# A nanobody against a clostridial phosphoesterase

Let's begin with an arginine. It sat on a strand of our target, a phosphoesterase from Clostridia, carrying a positive charge amid leucines, an isoleucine and a nearby phenylalanine. A nanobody was modelled against this patch. Every structure and every effect on binding that follows came from computation, and none from experiment.

Here is the target: MKLCILSDSHGNEHLVETILMHEQPDMALFLGDGIRDILYTAERLGIPYFALAGNCDIMASAPHERLLILDQKRILMTHGHAYRVKDGLSRLKEYAVQQRADIVLYGHTHLAYAEWYDGCLYLCPGSADRRGSSYALLTLQDGAVRYDFHTME

And the starting nanobody: QVKLEESGGGLVQAGGSLRLSCAASERKVIRYAMAWFRQAPGAEREFVAVIDWSGKETYYADSVKGRFTISRDNAKVTVYLQMNNLKREDTAVYFCAVSLHPYVVVFESDYAYWGQGTQVTVSS

Co-folded model of the target and the binder:
């Protein structure tokens, strides 16, 4: 299963569309701050998706975090601002342990980053806006988890 | 307009079993994940179990894993919760819920339709 991980597009719907058309993922996961950039686009392309509202998504009805199960993996999605991820991951890690997450996807920092901590993957795709055009691919297969970072010009 | 009706609750002795059922009024719900939540007196509502649209993927709260089994019958538009080896801490109102997603989701905020609940009371 190939997942496209996007965040912080801040109104760049065209870039989100370009990424999804190029990658043709099995599913898209959007981590907030530009939720409107994926809602219509993913539905038009026929790509299943989950989206969060970020701190900049005023009046959005979507939740600020989700816990979903794909390939028997507990995937915690959060925008990250509630855990002050710009100041480090210690608060997010404490919450993720409580949730017994296998994978934690977060946004907000605009910095593509991944680490393994105590058997859990923590991944931020960066921002899918004009300043970095960053996104991640996450591959789930037979209990294996792999990730890769990409940019789009 | 989607109505969910739970049944099968009641009083049971510790170590006993109950089977909960939840029937939906509209067939469109067979496309979505179905779940059970519960709420003990004075507590927040908590997740119990979920089954995906196809019936192939299930997920359980740690407190019920190995004792409870969720299943679905899409022909009857019904989700079930088989509860075995019941404990006093399982005493709660049990709610049926239906998501707008076909996949397993755990948080209460992902569920659009809710039943009125059925009481399960486990005595010593």
């Amino acid at each position: 299963m190939k997942l496209c991980i996007l965040s912080d597009s801040h109104g760049n719907e065209h870039l989100v569309e370009t990424i999804l058309m190029h990658e043709q993922p099995d599913m898209a996961l959007f981590l907030g701050d530009g939720i409107r950039d994926i809602l219509y686009t993913a539905e038009r392309l026929g790509i299943p998706y989950f989206a969060l509202a970020g701190n900049c998504d005023i009046m959005a009805s979507a939740p600020h975090e989700r816990l979903l199960i794909l390939d028997q993996k507990r995937i915690l999605m959060t925008h990250g601002h509630a855990y002050r991820v710009k100041d480090g991951l210690s608060r997010l890690k404490e919450y993720a342990v409580q949730q017994r997450a296998d994978i934690v996807l977060y946004g907000h920092t605009h910095l593509a980053y991944a680490e393994w901590y105590d058997g859990c993957l923590y991944l931020c795709p960066g921002s899918a806006d004009r300043r970095g055009s960053s996104y991640a691919l996450l591959t789930l297969q037979d209990g294996a988890v792999r990730y890769d970072f990409h940019t789009m010009e | 307009q989607v109505k969910l009706e739970e049944s099968g609750g009641g009083l049971v002795q510790a170590g006993g079993s109950l089977r909960l059922s939840c029937a939906a009024s509209e067939r469109k719900v067979i496309r979505y994940a179905m779940a059970w939540f519960r709420q003990a007196p004075g507590a927040e509502r908590e997740f119990v179990a979920v089954i995906d649209w196809s019936g192939k993927e299930t997920y359980y709260a740690d407190s019920v894993k190995g004792r409870f089994t969720i299943s679905r019958d899409n022909a009857k538009v019904t989700v079930y919760l088989q509860m075995n080896n019941l404990k006093r801490e399982d005493t709660a109102v049990y709610f049926c819920a239906v998501s707008l997603h076909p996949y397993v989701v755990v948080f209460e905020s992902d569920y659009a339709y809710w039943g009125q609940g059925t009481q399960v009371t486990v005595s010593s």

Numbering runs sequentially along each chain, without an antibody scheme. The arginine was the target's Arg66, and the binder's CDR3 loop lay alongside its strand, hydrogen bonding backbone to backbone with target Leu67 and Ile69. CDR2 touched the target nearby, and framework Asp62 formed a salt bridge with target Arg100.

A script chose the swaps, all in the binder. Each candidate was built on and compared with the best design so far, the parent.

## Glu57 to Pro and Tyr103 to Trp

Glu57, in CDR2, hydrogen bonded to target Gln72, while Tyr103, in CDR3, rested on target Met27 and Phe50. Swapping both produced looser predicted binding than the parent's, and the candidate was dropped. It had no reliable pose. Proline cannot make that side-chain bond and tryptophan needs more room, so either could have been responsible.

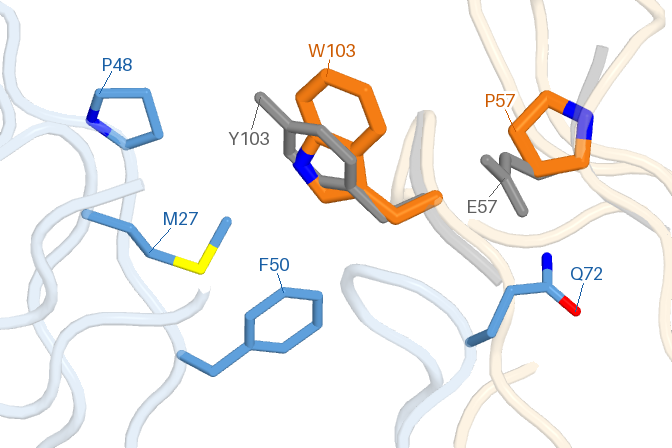
Glu57 to Pro and Tyr103 to Trp laid onto the parent's pose near Met27, Phe50 and Gln72, with old side chains gray, new ones orange and target residues blue. Only one of the repeated predictions is pictured each time, with dashes for its possible hydrogen bonds; the description keeps to bonds found in a majority of the models.

## Val106 to Ile and Ser109 to Arg

In CDR3, Val106 paired its backbone with target Leu67 and leaned on Leu67 and Ile69; Ser109 grazed target Pro63. Now, when it came to these swaps, predicted binding got worse, and the parent stayed. The binder's placement became uncertain. A new arginine near target Arg66 might have been repelled, though the swaps weren't separated.

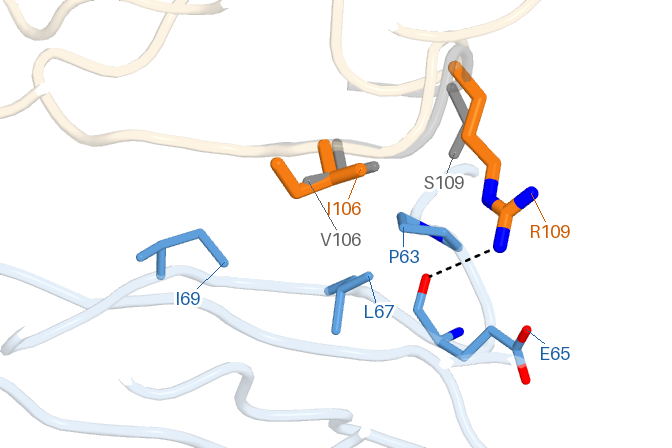
Val106 to Ile and Ser109 to Arg, with target Pro63, Glu65, Leu67 and Ile69.

## Asp110 to Glu

Asp110, in CDR3, formed a salt bridge with target Arg66. With glutamate there, predicted affinity improved, and this candidate became the parent. Glu110 kept the bridge and also packed against the arginine. Its extra methylene probably let it lie along that long side chain while still pairing charges.

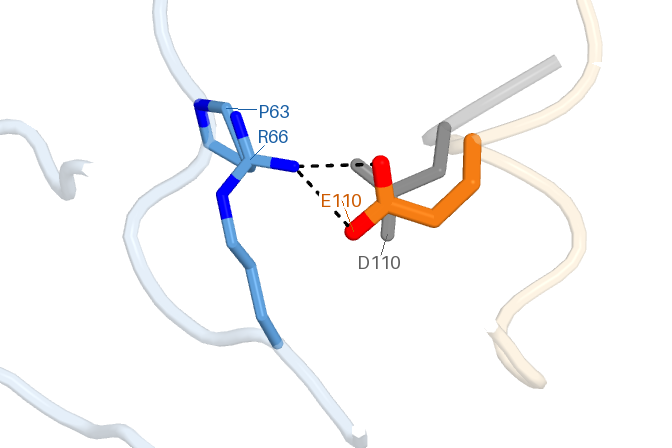
Asp110 to Glu, with target Pro63 and Arg66.

## Glu110 to Tyr

That same glutamate, lying against target Arg66 and pairing with its charge, was next swapped for tyrosine. This produced much looser predicted binding, so Glu110 stayed. No dependable pose emerged. An aromatic ring can stack on arginine, but here it apparently could not substitute for a negative charge.

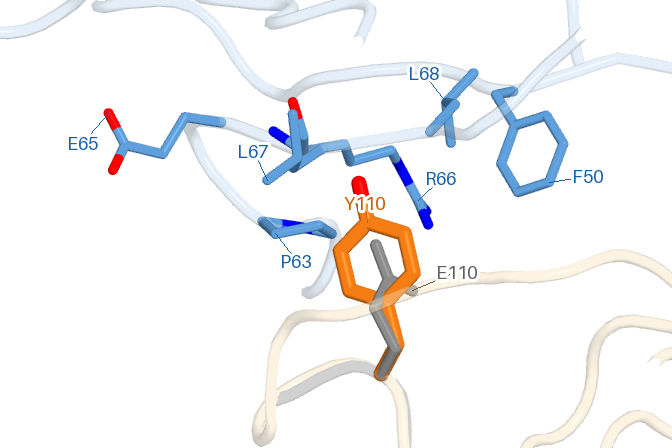
Glu110 to Tyr laid onto the parent's pose, near target Phe50, Glu65 and Arg66.

## Val105 to Ala and Phe107 to His

Within CDR3, Val105 touched target Phe50, and Phe107 nestled among target Glu65, Arg66, Leu67, Leu76 and Gln99. For this pair, predicted binding got far worse, and both swaps were discarded. The complex couldn't be modelled with confidence. Each swap reduced nonpolar surface, a plausible cost, but we can't divide the blame.

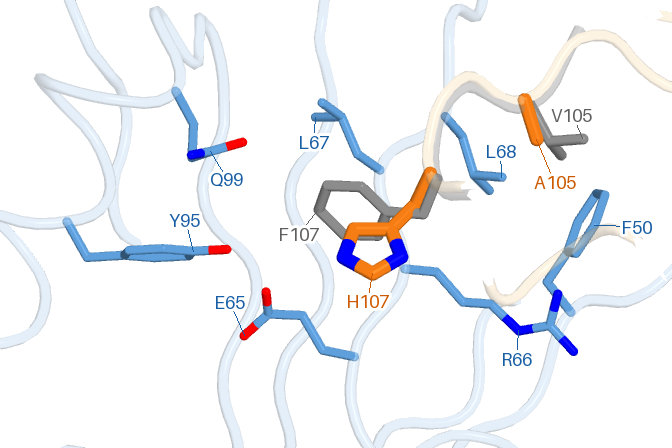
Val105 to Ala and Phe107 to His, with target Phe50, Arg66, Leu67 and Gln99.

## Tyr103 to His

In the current parent, Tyr103 covered target Met27, Pro48 and Phe50. With histidine, predicted affinity diminished sharply, and tyrosine was kept. The candidate found no convincing pose. A smaller, more polar ring presumably made a poor cover for that greasy patch.

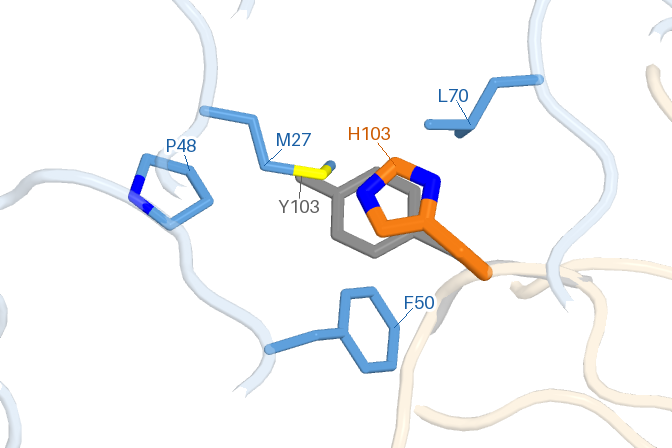
Tyr103 to His, with target Met27, Pro48 and Phe50.

## Phe107 to Trp

Phe107 occupied the niche between the target's Arg66 strand, Leu76 and Gln99. Tryptophan, compared with the parent, produced much looser predicted binding and was rejected. The pose was too uncertain to read contacts from, though the double ring may have been too bulky.

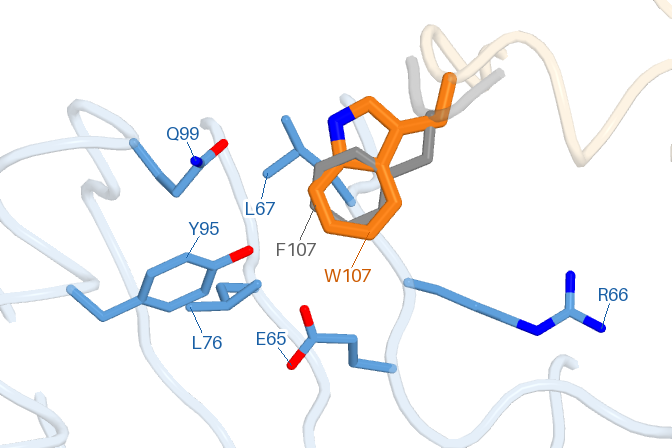
Phe107 to Trp, with target Glu65, Arg66, Leu67, Leu76 and Gln99.

## Val105 to His

What about Val105 alone, sitting against target Phe50? With histidine, predicted binding got far worse, and the parent stood. No trustworthy arrangement was found. Valine is compact, nonpolar and comfortable in an extended backbone, and histidine may have disturbed both the packing and the loop's shape.

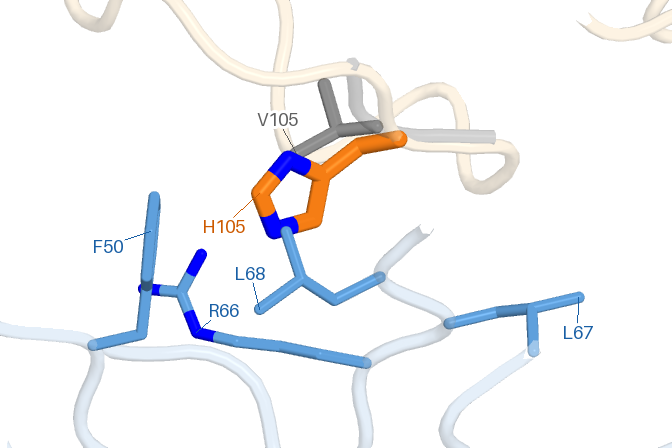
Val105 to His, with target Phe50, Arg66 and Leu68.

## Val104 to Ala and Val105 to Tyr

Val104, in CDR3, met target Ile69 through both a backbone hydrogen bond and packing, while Val105 touched Phe50. After both swaps, predicted affinity fell steeply, and neither was kept. The binder had no settled position. Lost packing at 104, crowding at 105, or both could explain that.

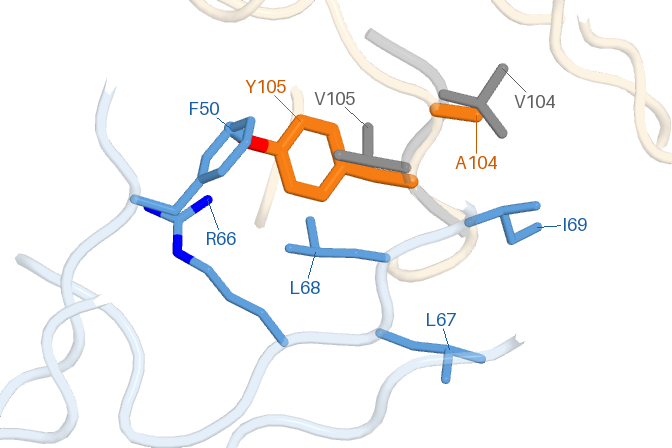
Val104 to Ala and Val105 to Tyr, with target Phe50, Leu68 and Ile69.

## Arg31 to Thr and Val106 to Ile

Arg31, in CDR1, had no lasting contact with the target; Val106 bonded to target Leu67's backbone and packed against Leu67 and Ile69. Together, the swaps produced tighter predicted binding, giving us a new parent.

Ile106 kept valine's contacts, Thr31 stayed clear of the target, and Glu57 lost its hydrogen bond to target Gln72. Isoleucine may have filled the space better, but neither swap was tested alone. Its acceptance here does cast suspicion on Ser109 to Arg in the earlier pairing.

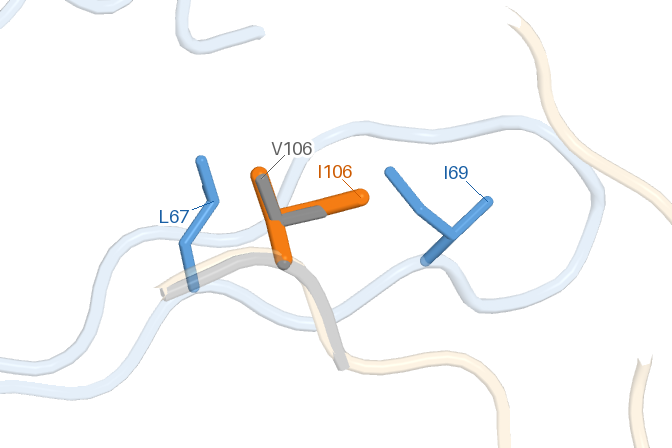
Val106 to Ile, with target Leu67 and Ile69.

## Lys28 to Thr

Lys28, also in CDR1, made no persistent contact with the target. When it came to threonine there, predicted binding stayed about where it was, and the parent was retained. Thr28 didn't engage the target either, which probably explains the indifference.

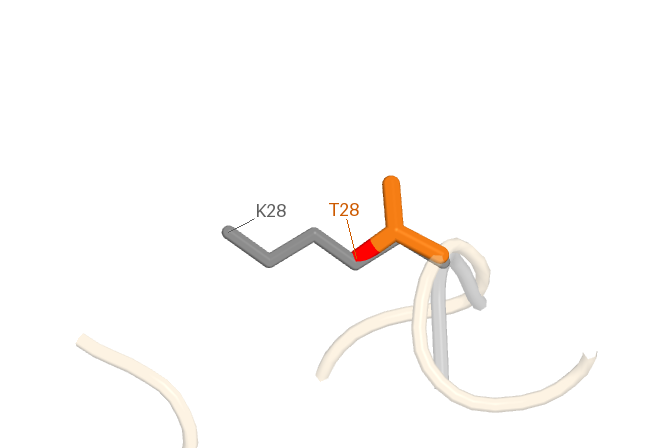
Lys28 to Thr, with no target residue close enough to draw.

## Phe107 to Trp, with Thr31 and Ile106 present

In this parent, Phe107 still touched target Glu65, Arg66, Leu67, Leu76 and Gln99. With tryptophan, predicted affinity diminished, and phenylalanine stayed.

This time we had a pose to inspect. Trp107 kept those contacts except Gln99, and binder Thr58 gained a backbone hydrogen bond to target Gln72, but Ile106 lost its backbone bond to Leu67. The larger ring seems to have nudged the loop away from the strand.

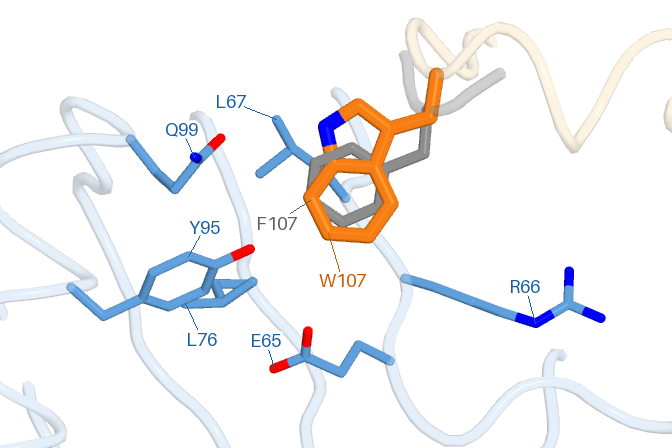
Phe107 to Trp, with target Arg66, Leu67, Leu76 and Gln99.

## Tyr103 to Phe and Val105 to Tyr

Tyr103 lay across target Met27, Pro48 and Phe50, sharing that phenylalanine with Val105. These swaps produced far looser predicted binding and were set aside. No credible pose remained. Tyrosine at 105 had now featured in two large setbacks, suggesting crowding, although the missing hydroxyl at 103 could also have mattered.

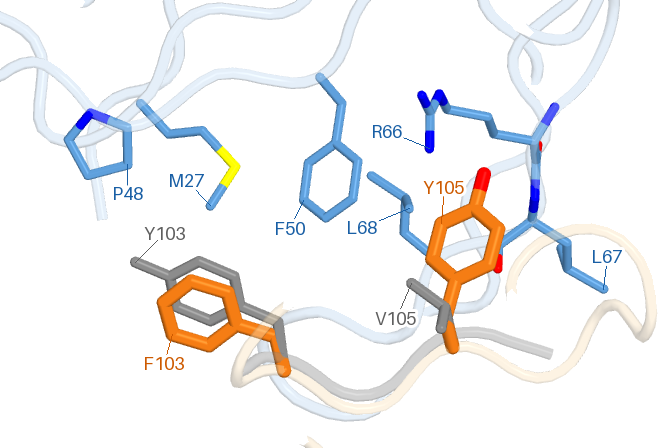
Tyr103 to Phe and Val105 to Tyr laid onto the parent's pose, near target Met27, Pro48 and Phe50.

## Tyr59 to Ile

Over in CDR2, Tyr59 pressed against target Ile69 and Arg74 and hydrogen bonded to that arginine. With isoleucine, predicted binding got much worse, so tyrosine remained. The docking became unreliable. Isoleucine offers neither a flat ring nor a hydroxyl, and this spot likely depended on one or both.

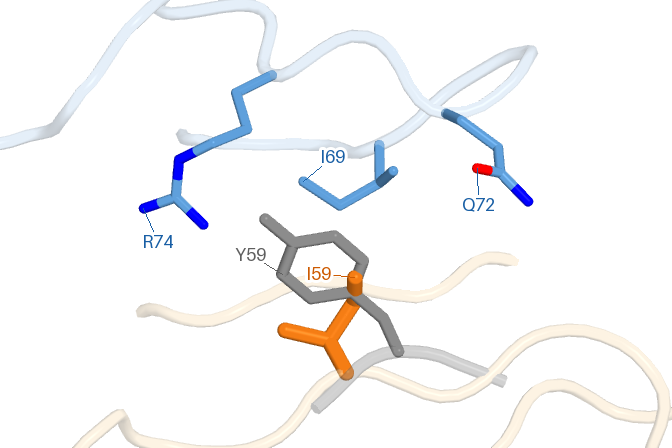
Tyr59 to Ile, with target Ile69, Gln72 and Arg74.

## Tyr103 to Leu

Back at Tyr103, on target Met27, Pro48 and Phe50, the next swap was to leucine. Predicted affinity dropped sharply, and the parent was unchanged. Again the pose was in doubt. Since nonpolar leucine fared badly, as histidine had, tyrosine's particular size and shape probably mattered.

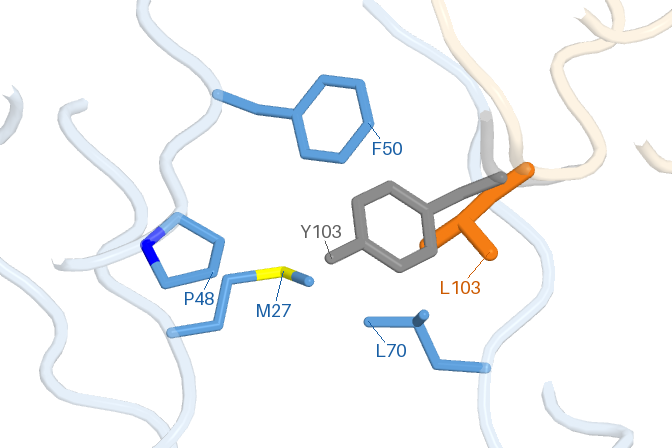
Tyr103 to Leu, with target Met27, Pro48 and Phe50.

## Phe107 to Leu

Phe107 spanned the niche from target Glu65 to Leu76 and Gln99. Leucine in its place produced much looser predicted binding and was not carried forward. The model couldn't place this candidate securely. Leucine is greasy too, but perhaps lacked the reach and flat face to fill the space.

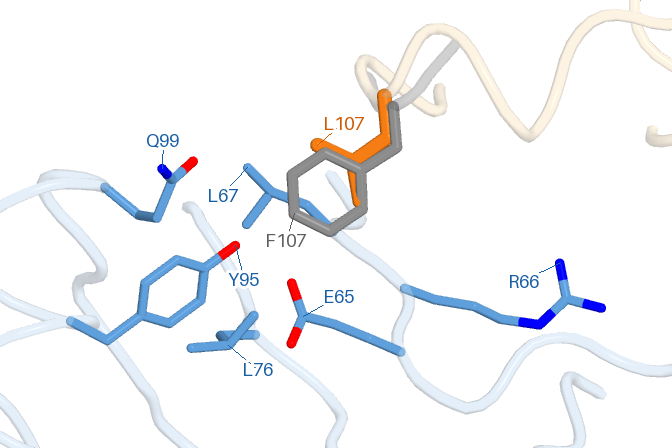
Phe107 to Leu, with target Arg66, Leu67, Leu76 and Gln99.

## Val104 to Met

Val104 held target Ile69 by a backbone hydrogen bond and side-chain packing. Now, when it came to methionine, predicted binding got far better, and this candidate became the parent.

Met104 kept both interactions, and binder Thr58 gained a backbone hydrogen bond to target Gln72. The longer, flexible side chain may have moulded around Ile69 more closely. The contacts alone don't explain so large a gain, since that Thr58 bond had also appeared with Trp107.

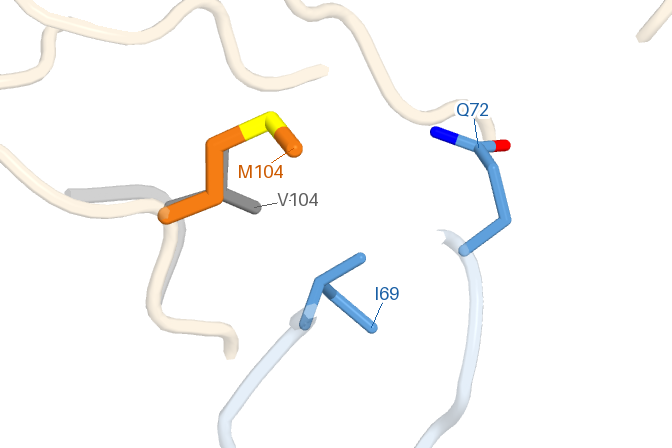
Val104 to Met, with target Ile69 and Gln72.

## Glu57 to Tyr and Phe107 to Gly

By now Glu57 only brushed target Gln72, while Phe107 still filled its niche beside Leu67 and Leu76. With both swapped, predicted affinity diminished greatly, and the parent was kept. Tyr57 made no consistent contact, and Gly107 merely skimmed target Leu67. The emptied niche was the likelier cause, though the swaps came together.

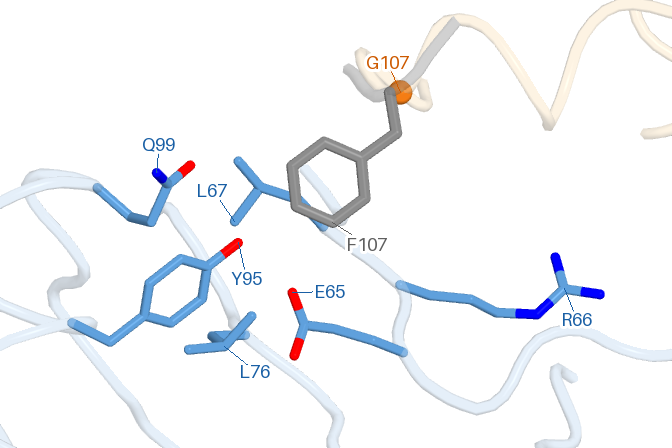
Phe107 to Gly, with target Arg66, Leu67, Leu76 and Gln99.

## The resulting design

The best design overall carried Arg31 to Thr, Val104 to Met, Val106 to Ile and Asp110 to Glu. It had a confidently modelled interface and was predicted to bind far better than the starting nanobody.

Here is its sequence: QVKLEESGGGLVQAGGSLRLSCAASERKVITYAMAWFRQAPGAEREFVAVIDWSGKETYYADSVKGRFTISRDNAKVTVYLQMNNLKREDTAVYFCAVSLHPYMVIFESEYAYWGQGTQVTVSS

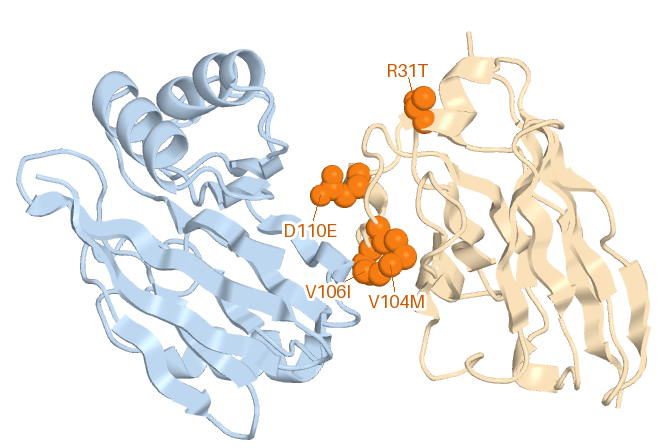
The whole final complex, with the target pale blue, the binder pale orange and side chains that differ from the start as orange spheres.

## What this target wants from a binder

The predictions favor a CDR3 that pairs its backbone with target Leu67 and Ile69, carrying nonpolar side chains: methionine at binder position 104, compact valine at 105 against target Phe50, and isoleucine or valine at 106. Target Arg66 is best met by an acid at 110, preferably glutamate.

They also favor specific rings: Phe107 in the niche by target Leu76 and Gln99, Tyr103 over target Met27, Pro48 and Phe50, and Tyr59 against target Ile69 and Arg74. Binder His101, touching target Phe50 and Arg66, and Asp62, paired with target Arg100, persisted but were never varied.

What the predictions argue against is resizing those rings, trading them for aliphatic side chains, putting a ring at 105, or giving up the negative charge that faces the target's Arg66.